# Side-chain swaps in a nanobody against an enoyl-CoA hydratase/isomerase

The target is an enoyl-CoA hydratase/isomerase family protein from Betaproteobacteria.

Target sequence: MDYPTMSAELVTVQKFSTHTELSLNRGDKANALSAELVDALTNAVDAAHQDGTQLLSIRGAGKNFCAGFDLSSLDRETDETLIERLRRAECLLQSIYHAPFATVALIQGGAYGAGFDIAMACDYRIAAPESRFRMPGWRMGLALGTRRTAARVGQETAFSFLRAAAVIDANSALASKFITEIADPVTWPRRLDEISSELNALPSGSYPRLKRILLNDTRTADLQDLLDSLRAEPLKPRMLRYVESKS

Starting nanobody, numbered sequentially: QVQLQESGGGLVQPGGSLRLSCAASGFDIFVYSMNWVRQAPGEGREWVSSIMMDSGNTYYADSVKGRFTIARDNVKNTLYLLMDSLKSDDTAVYYCARAGLGWGRNIEFFDSWGQGTQVTVSS

Here is the predicted structure of the unmutated complex.
Amino acid sequence: MDYPTMSAELVTVQKFSTHTELSLNRGDKANALSAELVDALTNAVDAAHQDGTQLLSIRGAGKNFCAGFDLSSLDRETDETLIERLRRAECLLQSIYHAPFATVALIQGGAYGAGFDIAMACDYRIAAPESRFRMPGWRMGLALGTRRTAARVGQETAFSFLRAAAVIDANSALASKFITEIADPVTWPRRLDEISSELNALPSGSYPRLKRILLNDTRTADLQDLLDSLRAEPLKPRMLRYVESKS
Amino acid sequence: QVQLQESGGGLVQPGGSLRLSCAASGFDIFVYSMNWVRQAPGEGREWVSSIMMDSGNTYYADSVKGRFTIARDNVKNTLYLLMDSLKSDDTAVYYCARAGLGWGRNIEFFDSWGQGTQVTVSS
Repeated sequence: MDYPTMSAELVTVQKFSTHTELSLNRGDKANALSAELVDALTNAVDAAHQDGTQLLSIRGAGKNFCAGFDLSSLDRETDETLIERLRRAECLLQSIYHAPFATVALIQGGAYGAGFDIAMACDYRIAAPESRFRMPGWRMGLALGTRRTAARVGQETAFSFLRAAAVIDANSALASKFITEIADPVTWPRRLDEISSELNALPSGSYPRLKRILLNDTRTADLQDLLDSLRAEPLKPRMLRYVESKS
Repeated sequence: QVQLQESGGGLVQPGGSLRLSCAASGFDIFVYSMNWVRQAPGEGREWVSSIMMDSGNTYYADSVKGRFTIARDNVKNTLYLLMDSLKSDDTAVYYCARAGLGWGRNIEFFDSWGQGTQVTVSS
């Protein structure tokens, strides 16, 4: 009764003895973040906050982890609907980043834009050797994930990657600390078991306390910086120009 | 300057209803998970209910599920607990609390607390 199948279509939830696994289930669309996928992932993360989860993995079905914000319906959107979708995405990222349990991104293929921001919100970032990363949001003037990226990789590294919007391969991402390790996907179940064992060696309650001490709580500022960036100029025209320049 | 101030407690008969309020200042309740916690005489603090940041998804302890409703008003920056079908076991001081990293069941991680409001259900 507690786990209705309604959300399984967009996000699947599997409970293992050592962790809960969330899988983005829009593989045919490279797991691009539609409003509905953000809602489904938010609900699944909310449930993990409530059900005693101590280790949460996030992965994507199919070829890619997540291609970022879904702009396929941009013609039907307004500034207001786009702002609300991005606001909801920021709240989701904050919920993952500040989760009182360990979080693992399991990354294959592409992790782009807001999709990479999901990974950067996770404590562990385990990537397949062929994975590729890109953070193009500042090409549209969007402040999504910026301070959290700097918290993971340092200010100068964040400046370099964000202003260039460069494609990053797995080795470069590891060297710059965008990811925490490179591992073949066949080994990921073992790595999750090992992480679970490492966490269980800590006294009960210690890992959330460690995160509370190490992570600065900038949630109000992060949200305001995002909203300011979204309202600086008309948003839909910026996104249209970005989409047109890519194609 | 984060402050939480509860009000609305009082004496009520079994089966009665009561509405608690928690006025928040110094932060927006919308961007934090907000909680009610209670402490019965001679007992430890017990998590009662949570409302999650942004989504507004709500969660309840088994002992109050179906009888209590948590709600928020983002314009007034106020958290509510609507209590129906009250029982003598519900007698407690009720606290409003903001979650830092910790979520509802591990109250050790709540980073801001109100002063509490007394609810007494007389038999």

All structures and binding effects here are computed predictions, not measurements.

## Design 1: F30T and W103T

Two aromatic binder residues become threonine. Phe30 in CDR1 rests against the target's Arg87, and Trp103 in CDR3 against its His49 and Gln50.

The design outperforms the starting nanobody in silico and becomes the incumbent. Thr30 has no lasting contact, while Thr103 meets target Pro100, and the backbone of neighboring Gly102 hydrogen-bonds to that of target His98. Less bulk may let CDR3 settle closer, though neither swap is tested alone.

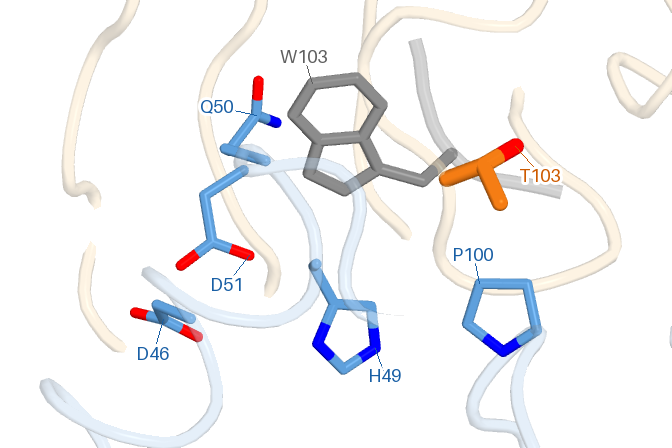
W103T near target His49, Gln50 and Pro100, with the old side chain gray, the new one orange and target residues blue. These views use one predicted model apiece and draw its polar contacts as dashes; the text counts only contacts that most of the models share.

## Design 2: V31D, M53N and D54W

Binder Val31 grazes the target around Arg219, and Met53 grazes Asp46 and Ser95. Asp54 in CDR2 forms salt bridges with target Arg87 and Arg88.

The calculation strongly disfavors this design. The pose shifts, Trp54 lies against target His49, Cys91 and Ser95, and binder Tyr32 loses its hold on Asp217 and Arg219. The bulky indole may displace the nanobody, but the other swaps could also contribute.

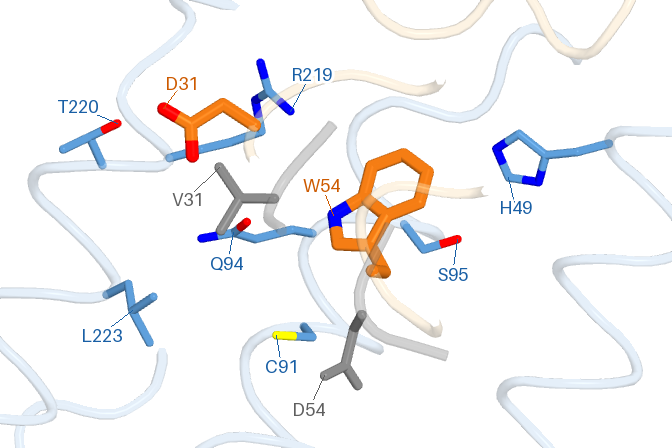
D54W and V31D with target His49, Cys91, Ser95 and Arg219.

## Design 3: L101R and G102A

In CDR3, Leu101 nestles among target His98, Pro100, Pro208 and Arg212, while the Gly102 backbone hydrogen-bonds to His49 and His98.

The modelled interaction gets much weaker. Arg101 bonds to the target backbone at Arg212 and Leu215, but Ala102 only brushes Pro100. Its added methyl may disturb the loop shape that allowed glycine's hydrogen bonds.

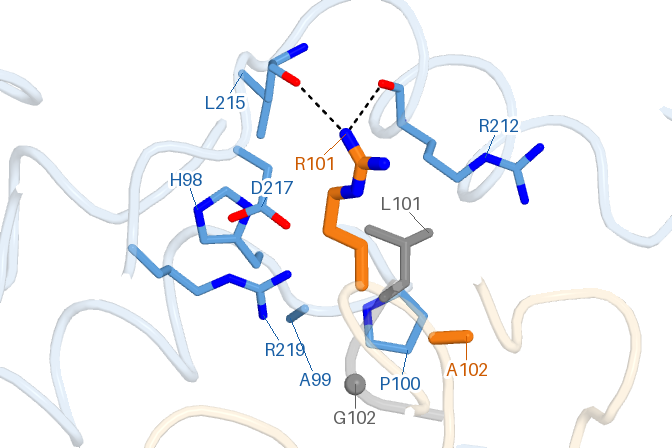
L101R and G102A with target His98, Pro100, Arg212 and Leu215.

## Design 4: Y32I and M53N

Binder Tyr32 hydrogen-bonds to target Asp217 and leans on Arg219. Met53 has only glancing contacts with the target.

This pair is predicted to bind far more weakly. Ile32 still touches target Arg219 but loses Asp217, and Asn53 remains loosely engaged. Losing the tyrosine ring, the methionine or both may be responsible.

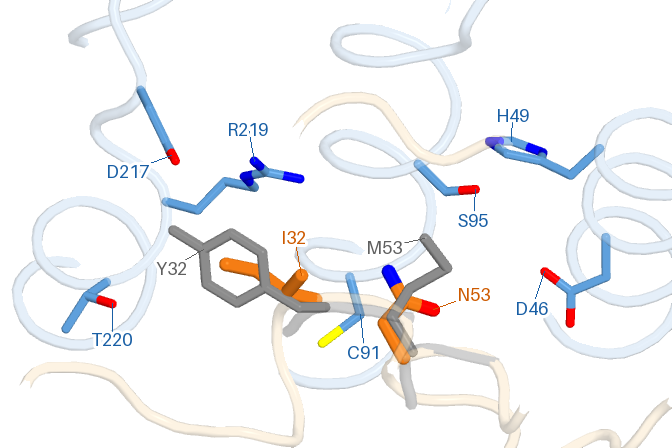
Y32I and M53N with target Asp46, Ser95, Asp217 and Arg219.

## Design 5: Y32F, L101N and G104A

Binder Tyr32, beside target Asp217, loses its hydroxyl, and Leu101, beside target His98, turns polar. Gly104, which skims target His49 and Gln50, gains a methyl.

The calculation finds little difference, so the incumbent stays. Phe32 keeps a ring on target Arg219, Asn101 hydrogen-bonds to His98, and binder Met53 and Phe109 gain packing. Either the bond to Asp217 is dispensable or these gains offset its loss.

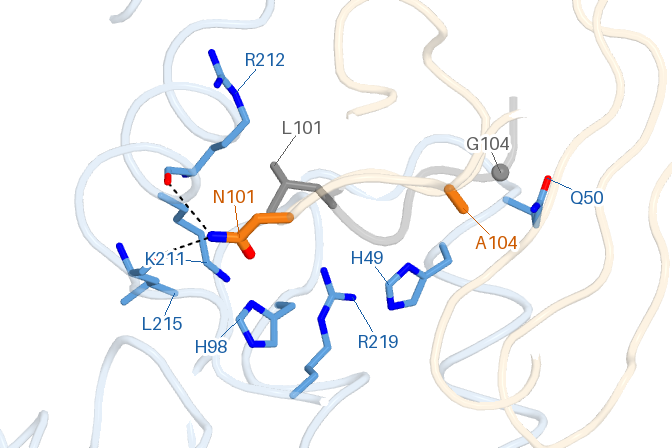
L101N and G104A with target Gln50, His98 and Arg212.

## Design 6: Y32W, M52T and G104H

Met52 in CDR2 lies across target Asp46, His49 and Gln50. It shrinks, while binder Tyr32 and Gly104, near target Arg219 and Gln50 respectively, grow.

The design underperforms badly in silico. No reliable pose emerges, so contacts cannot explain the result.

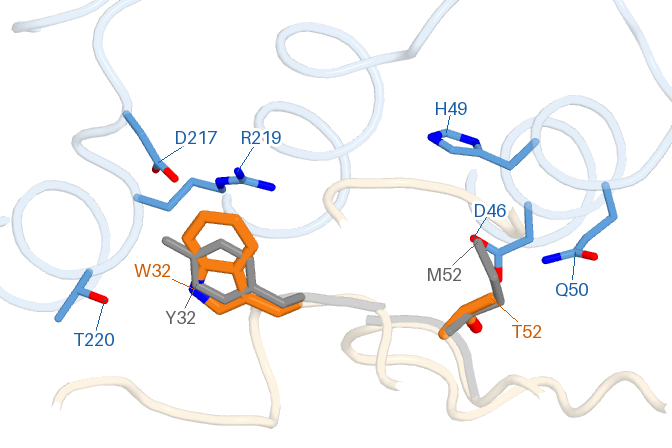
Y32W and M52T, with the variant laid onto the earlier design's pose, near target Asp46, His49, Gln50 and Arg219.

## Design 7: V31F, M53Q and D54F

The binder's lightly engaged Val31 and Met53 change, along with Asp54, the salt-bridge partner of target Arg87 and Arg88.

Predicted binding tightens, and all three swaps enter the incumbent. Phe31 packs against target Arg219 and Thr220, its backbone hydrogen-bonding to Arg219, while Phe54 covers Cys91. Gln53 makes little contact, and binder Tyr32 loosens. Surface buried by the new rings plausibly outweighs the salt bridges, which often contribute little when exposed to water.

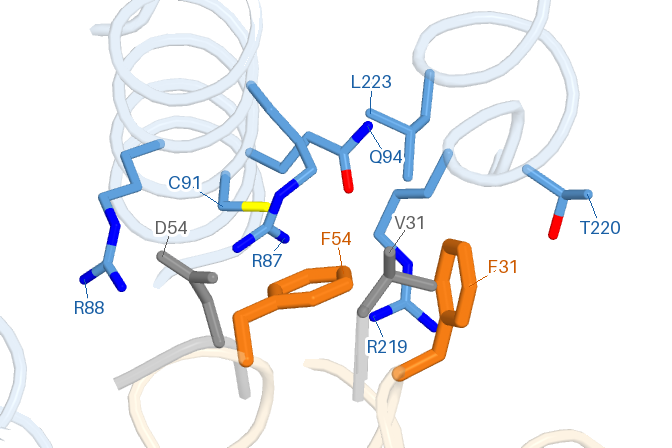
V31F and D54F with target Arg87, Arg88, Cys91, Arg219 and Thr220.

## Design 8: L101G and T103Y

Binder Leu101 now rests on target His98, Asp217 and Arg219, while Thr103 just reaches Pro100 and Arg212.

The modelled interaction gets weaker. Tyr103 settles against target Pro100 and Pro208, but Gly101 makes scant contact. The new ring apparently does not repay the leucine's lost packing here.

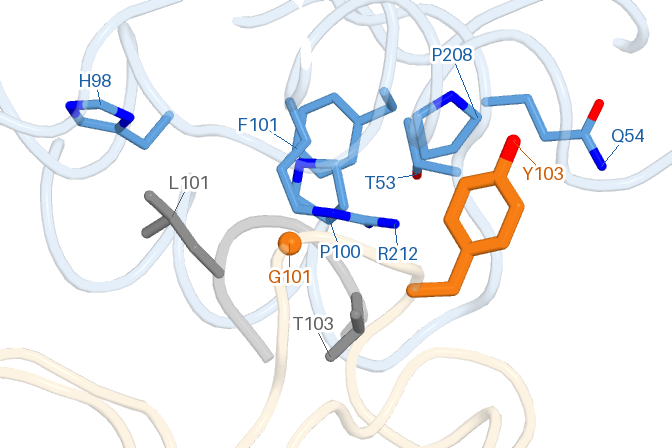
L101G and T103Y with target His98, Pro100, Pro208 and Arg212.

## Design 9: Y32N, G102H and R105Y

All three binder residues touch the target lightly: Tyr32 near Arg219, Gly102 around Pro100, and Arg105 at His49 and Gln50.

This combination is heavily disfavored by the calculation. Yet His102 packs against target Pro100, Pro208 and Arg212, and Tyr105 against Gln50, so the contacts offer no clear explanation. As in design 3, the loop may need glycine's flexibility at 102.

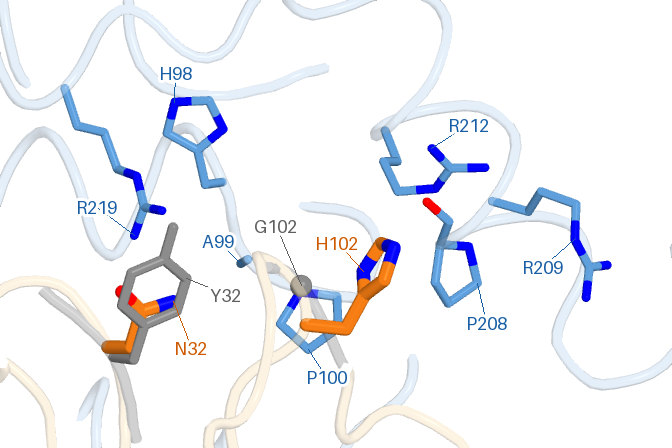
G102H and Y32N with target Pro100, Pro208, Arg212 and Arg219.

## Design 10: T30F, L101G and T103Y

Binder Thr30, which has no stable contact, reverts to phenylalanine. Leu101, on target His98, Asp217 and Arg219, and Thr103, near Pro100, change as in design 8.

The design outperforms the incumbent by a wide margin in silico and replaces it. Phe30 meets target Cys91, and Tyr103 fits against Gln54, Phe101 and Pro208. Binder Tyr32 and Gln53 gain hydrogen bonds to target Arg219 and His49, respectively.

Only T30F separates this design from design 8, so Phe30 makes the difference in this background, perhaps by seating the loops better. Design 1 removed the same ring and was favored, a reminder that a combined result can hide a residue's potential.

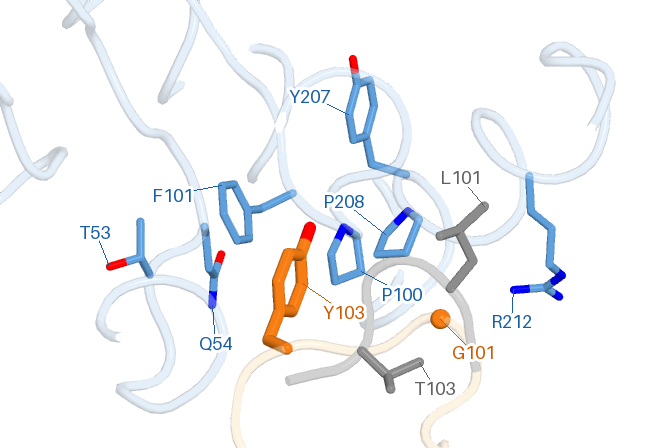
T103Y and L101G, with the old binder laid onto the new pose, near target Gln54, Phe101 and Pro208.

## Design 11: F30L and S55R

Binder Phe30 sits on target Cys91, and Ser55 in CDR2 hydrogen-bonds to target Asp46.

Much weaker binding is predicted. The pose shifts, Leu30 finds no steady partner, and hydrogen bonds to target Arg219 and His49 disappear. Arg55 forms a salt bridge with target Asp39 but also approaches Arg88. Charge repulsion and the missing ring are both plausible causes.

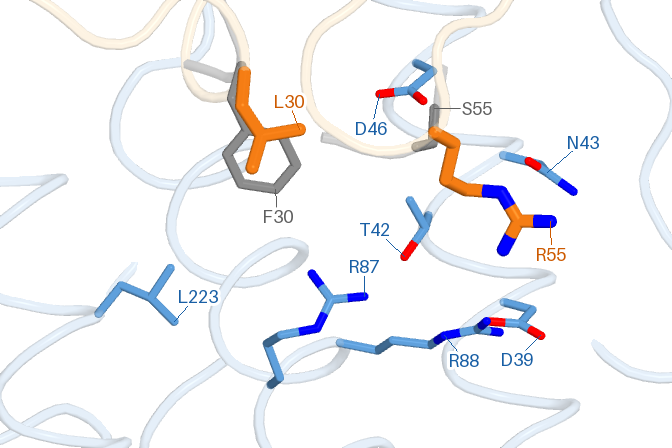
S55R and F30L with target Asp39, Asn43, Asp46 and Arg88.

## Design 12: S50Y and S55V

Two CDR2 serines change: Ser50, which grazes target Gln50, and Ser55, the partner of target Asp46.

The calculation disfavors the pair sharply and yields no trustworthy pose. Valine cannot replace serine's hydroxyl and tyrosine may crowd the interface, but there are no contacts to confirm either idea.

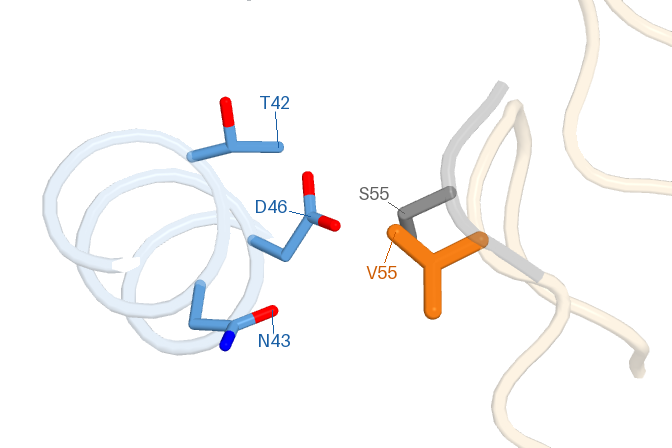
S55V with target Thr42, Asn43 and Asp46.

## Design 13: Y32S, M52S and G101D

Binder Tyr32 holds target Arg219, Met52 spans Asp46, His49 and Gln50, and Gly101 hovers near Pro208 and Arg212.

The modelled interaction weakens greatly. Asp101 gains a salt bridge to target Arg212, but both serines largely lose touch, and binder Gln53 loses its hydrogen bonds. The new charge pair probably cannot replace so much packing.

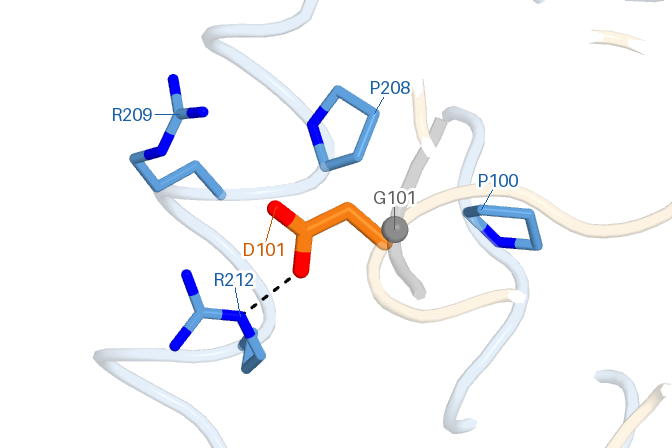
G101D with target Pro100, Pro208, Arg209 and Arg212.

## Design 14: G101Y and F110L

In CDR3, Gly101 skims target Pro100, Pro208 and Arg212, while Phe110 has no persistent target contact.

This design underperforms in silico. Tyr101 reaches target His98 and Arg212, but binder Tyr103 leaves Gln54 and Pro208, and Arg105 loses its bond to Gln50. The two tyrosines may compete for room, or Leu110, still off the interface, may alter the loop's support.

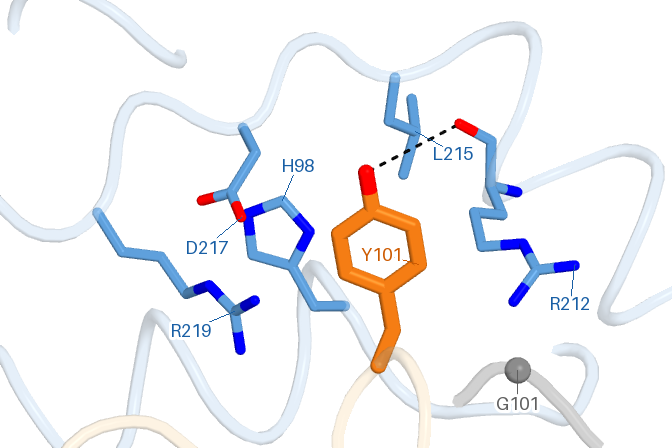
G101Y, with the old binder laid onto the new pose, near target His98 and Arg212.

## Design 15: M52Y, S55G and Y59F

In CDR2, Met52 and Tyr59 both rest on target Gln50, while Ser55 bonds to Asp46.

The variant is predicted to bind far more weakly. Tyr52 hydrogen-bonds to target His49 and Gln50, and Phe59 keeps its packing. However, Gly55 disengages, and binder Gln53 and Arg105 lose hydrogen bonds. Tyr52 may simply be taking partners from other binder residues.

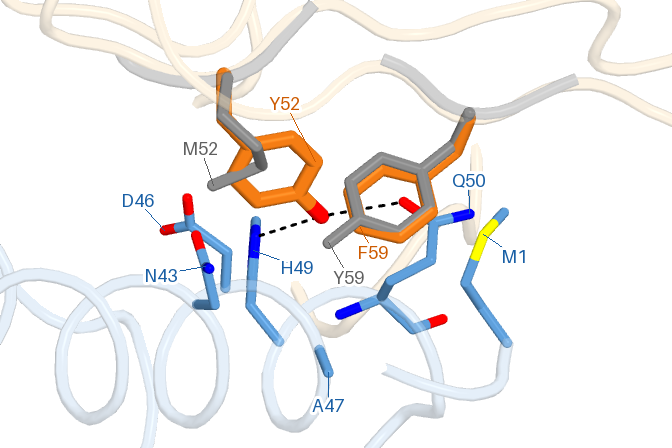
M52Y and Y59F with target Asp46, His49 and Gln50.

## The final design

Design 10 is the best overall and far outperforms the start in silico. Its net swaps are V31F, M53Q, D54F, L101G and W103Y.

Final sequence: QVQLQESGGGLVQPGGSLRLSCAASGFDIFFYSMNWVRQAPGEGREWVSSIMQFSGNTYYADSVKGRFTIARDNVKNTLYLLMDSLKSDDTAVYYCARAGGGYGRNIEFFDSWGQGTQVTVSS

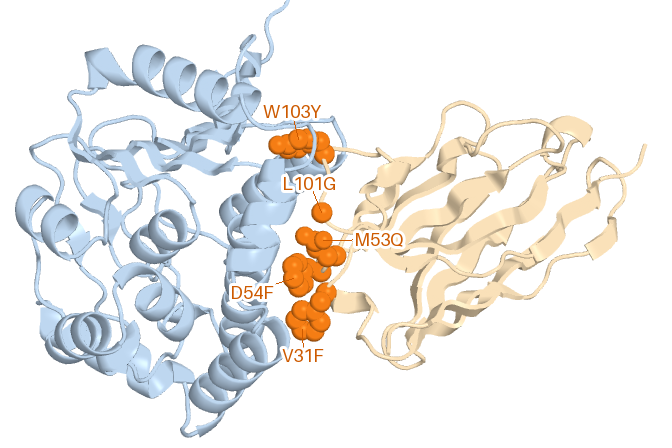
The final complex, with the target pale blue, the binder pale orange and side chains that differ from the start as orange spheres.

## What this target wants from a binder

The predictions favor aromatic packing on the target's helices: binder Phe30 and Phe54 around Cys91, and Phe31 and Tyr32 along Arg219. Phe30 has the clearest individual support, since the others were only changed in combinations.

In CDR2, they favor flexible Met52 across target Asp46, His49 and Gln50, with Tyr59 on Gln50. Neutral polar side chains supply the hydrogen bonds: Gln53 to target His49 and Ser95, Ser55 to Asp46, and Asn57 to Asn43 and Asp46. In CDR3, with Phe30 present, the favored design has glycines at 101 and 102, Tyr103 against target Gln54, Phe101 and Pro208, and Arg105 bonded to Gln50.

The calculation disfavors every combination that replaces binder Met52, Ser55 or Gly102, or removes the ring at 32. It also warns against adding a salt bridge or hydrogen bond at the expense of contacts already in place.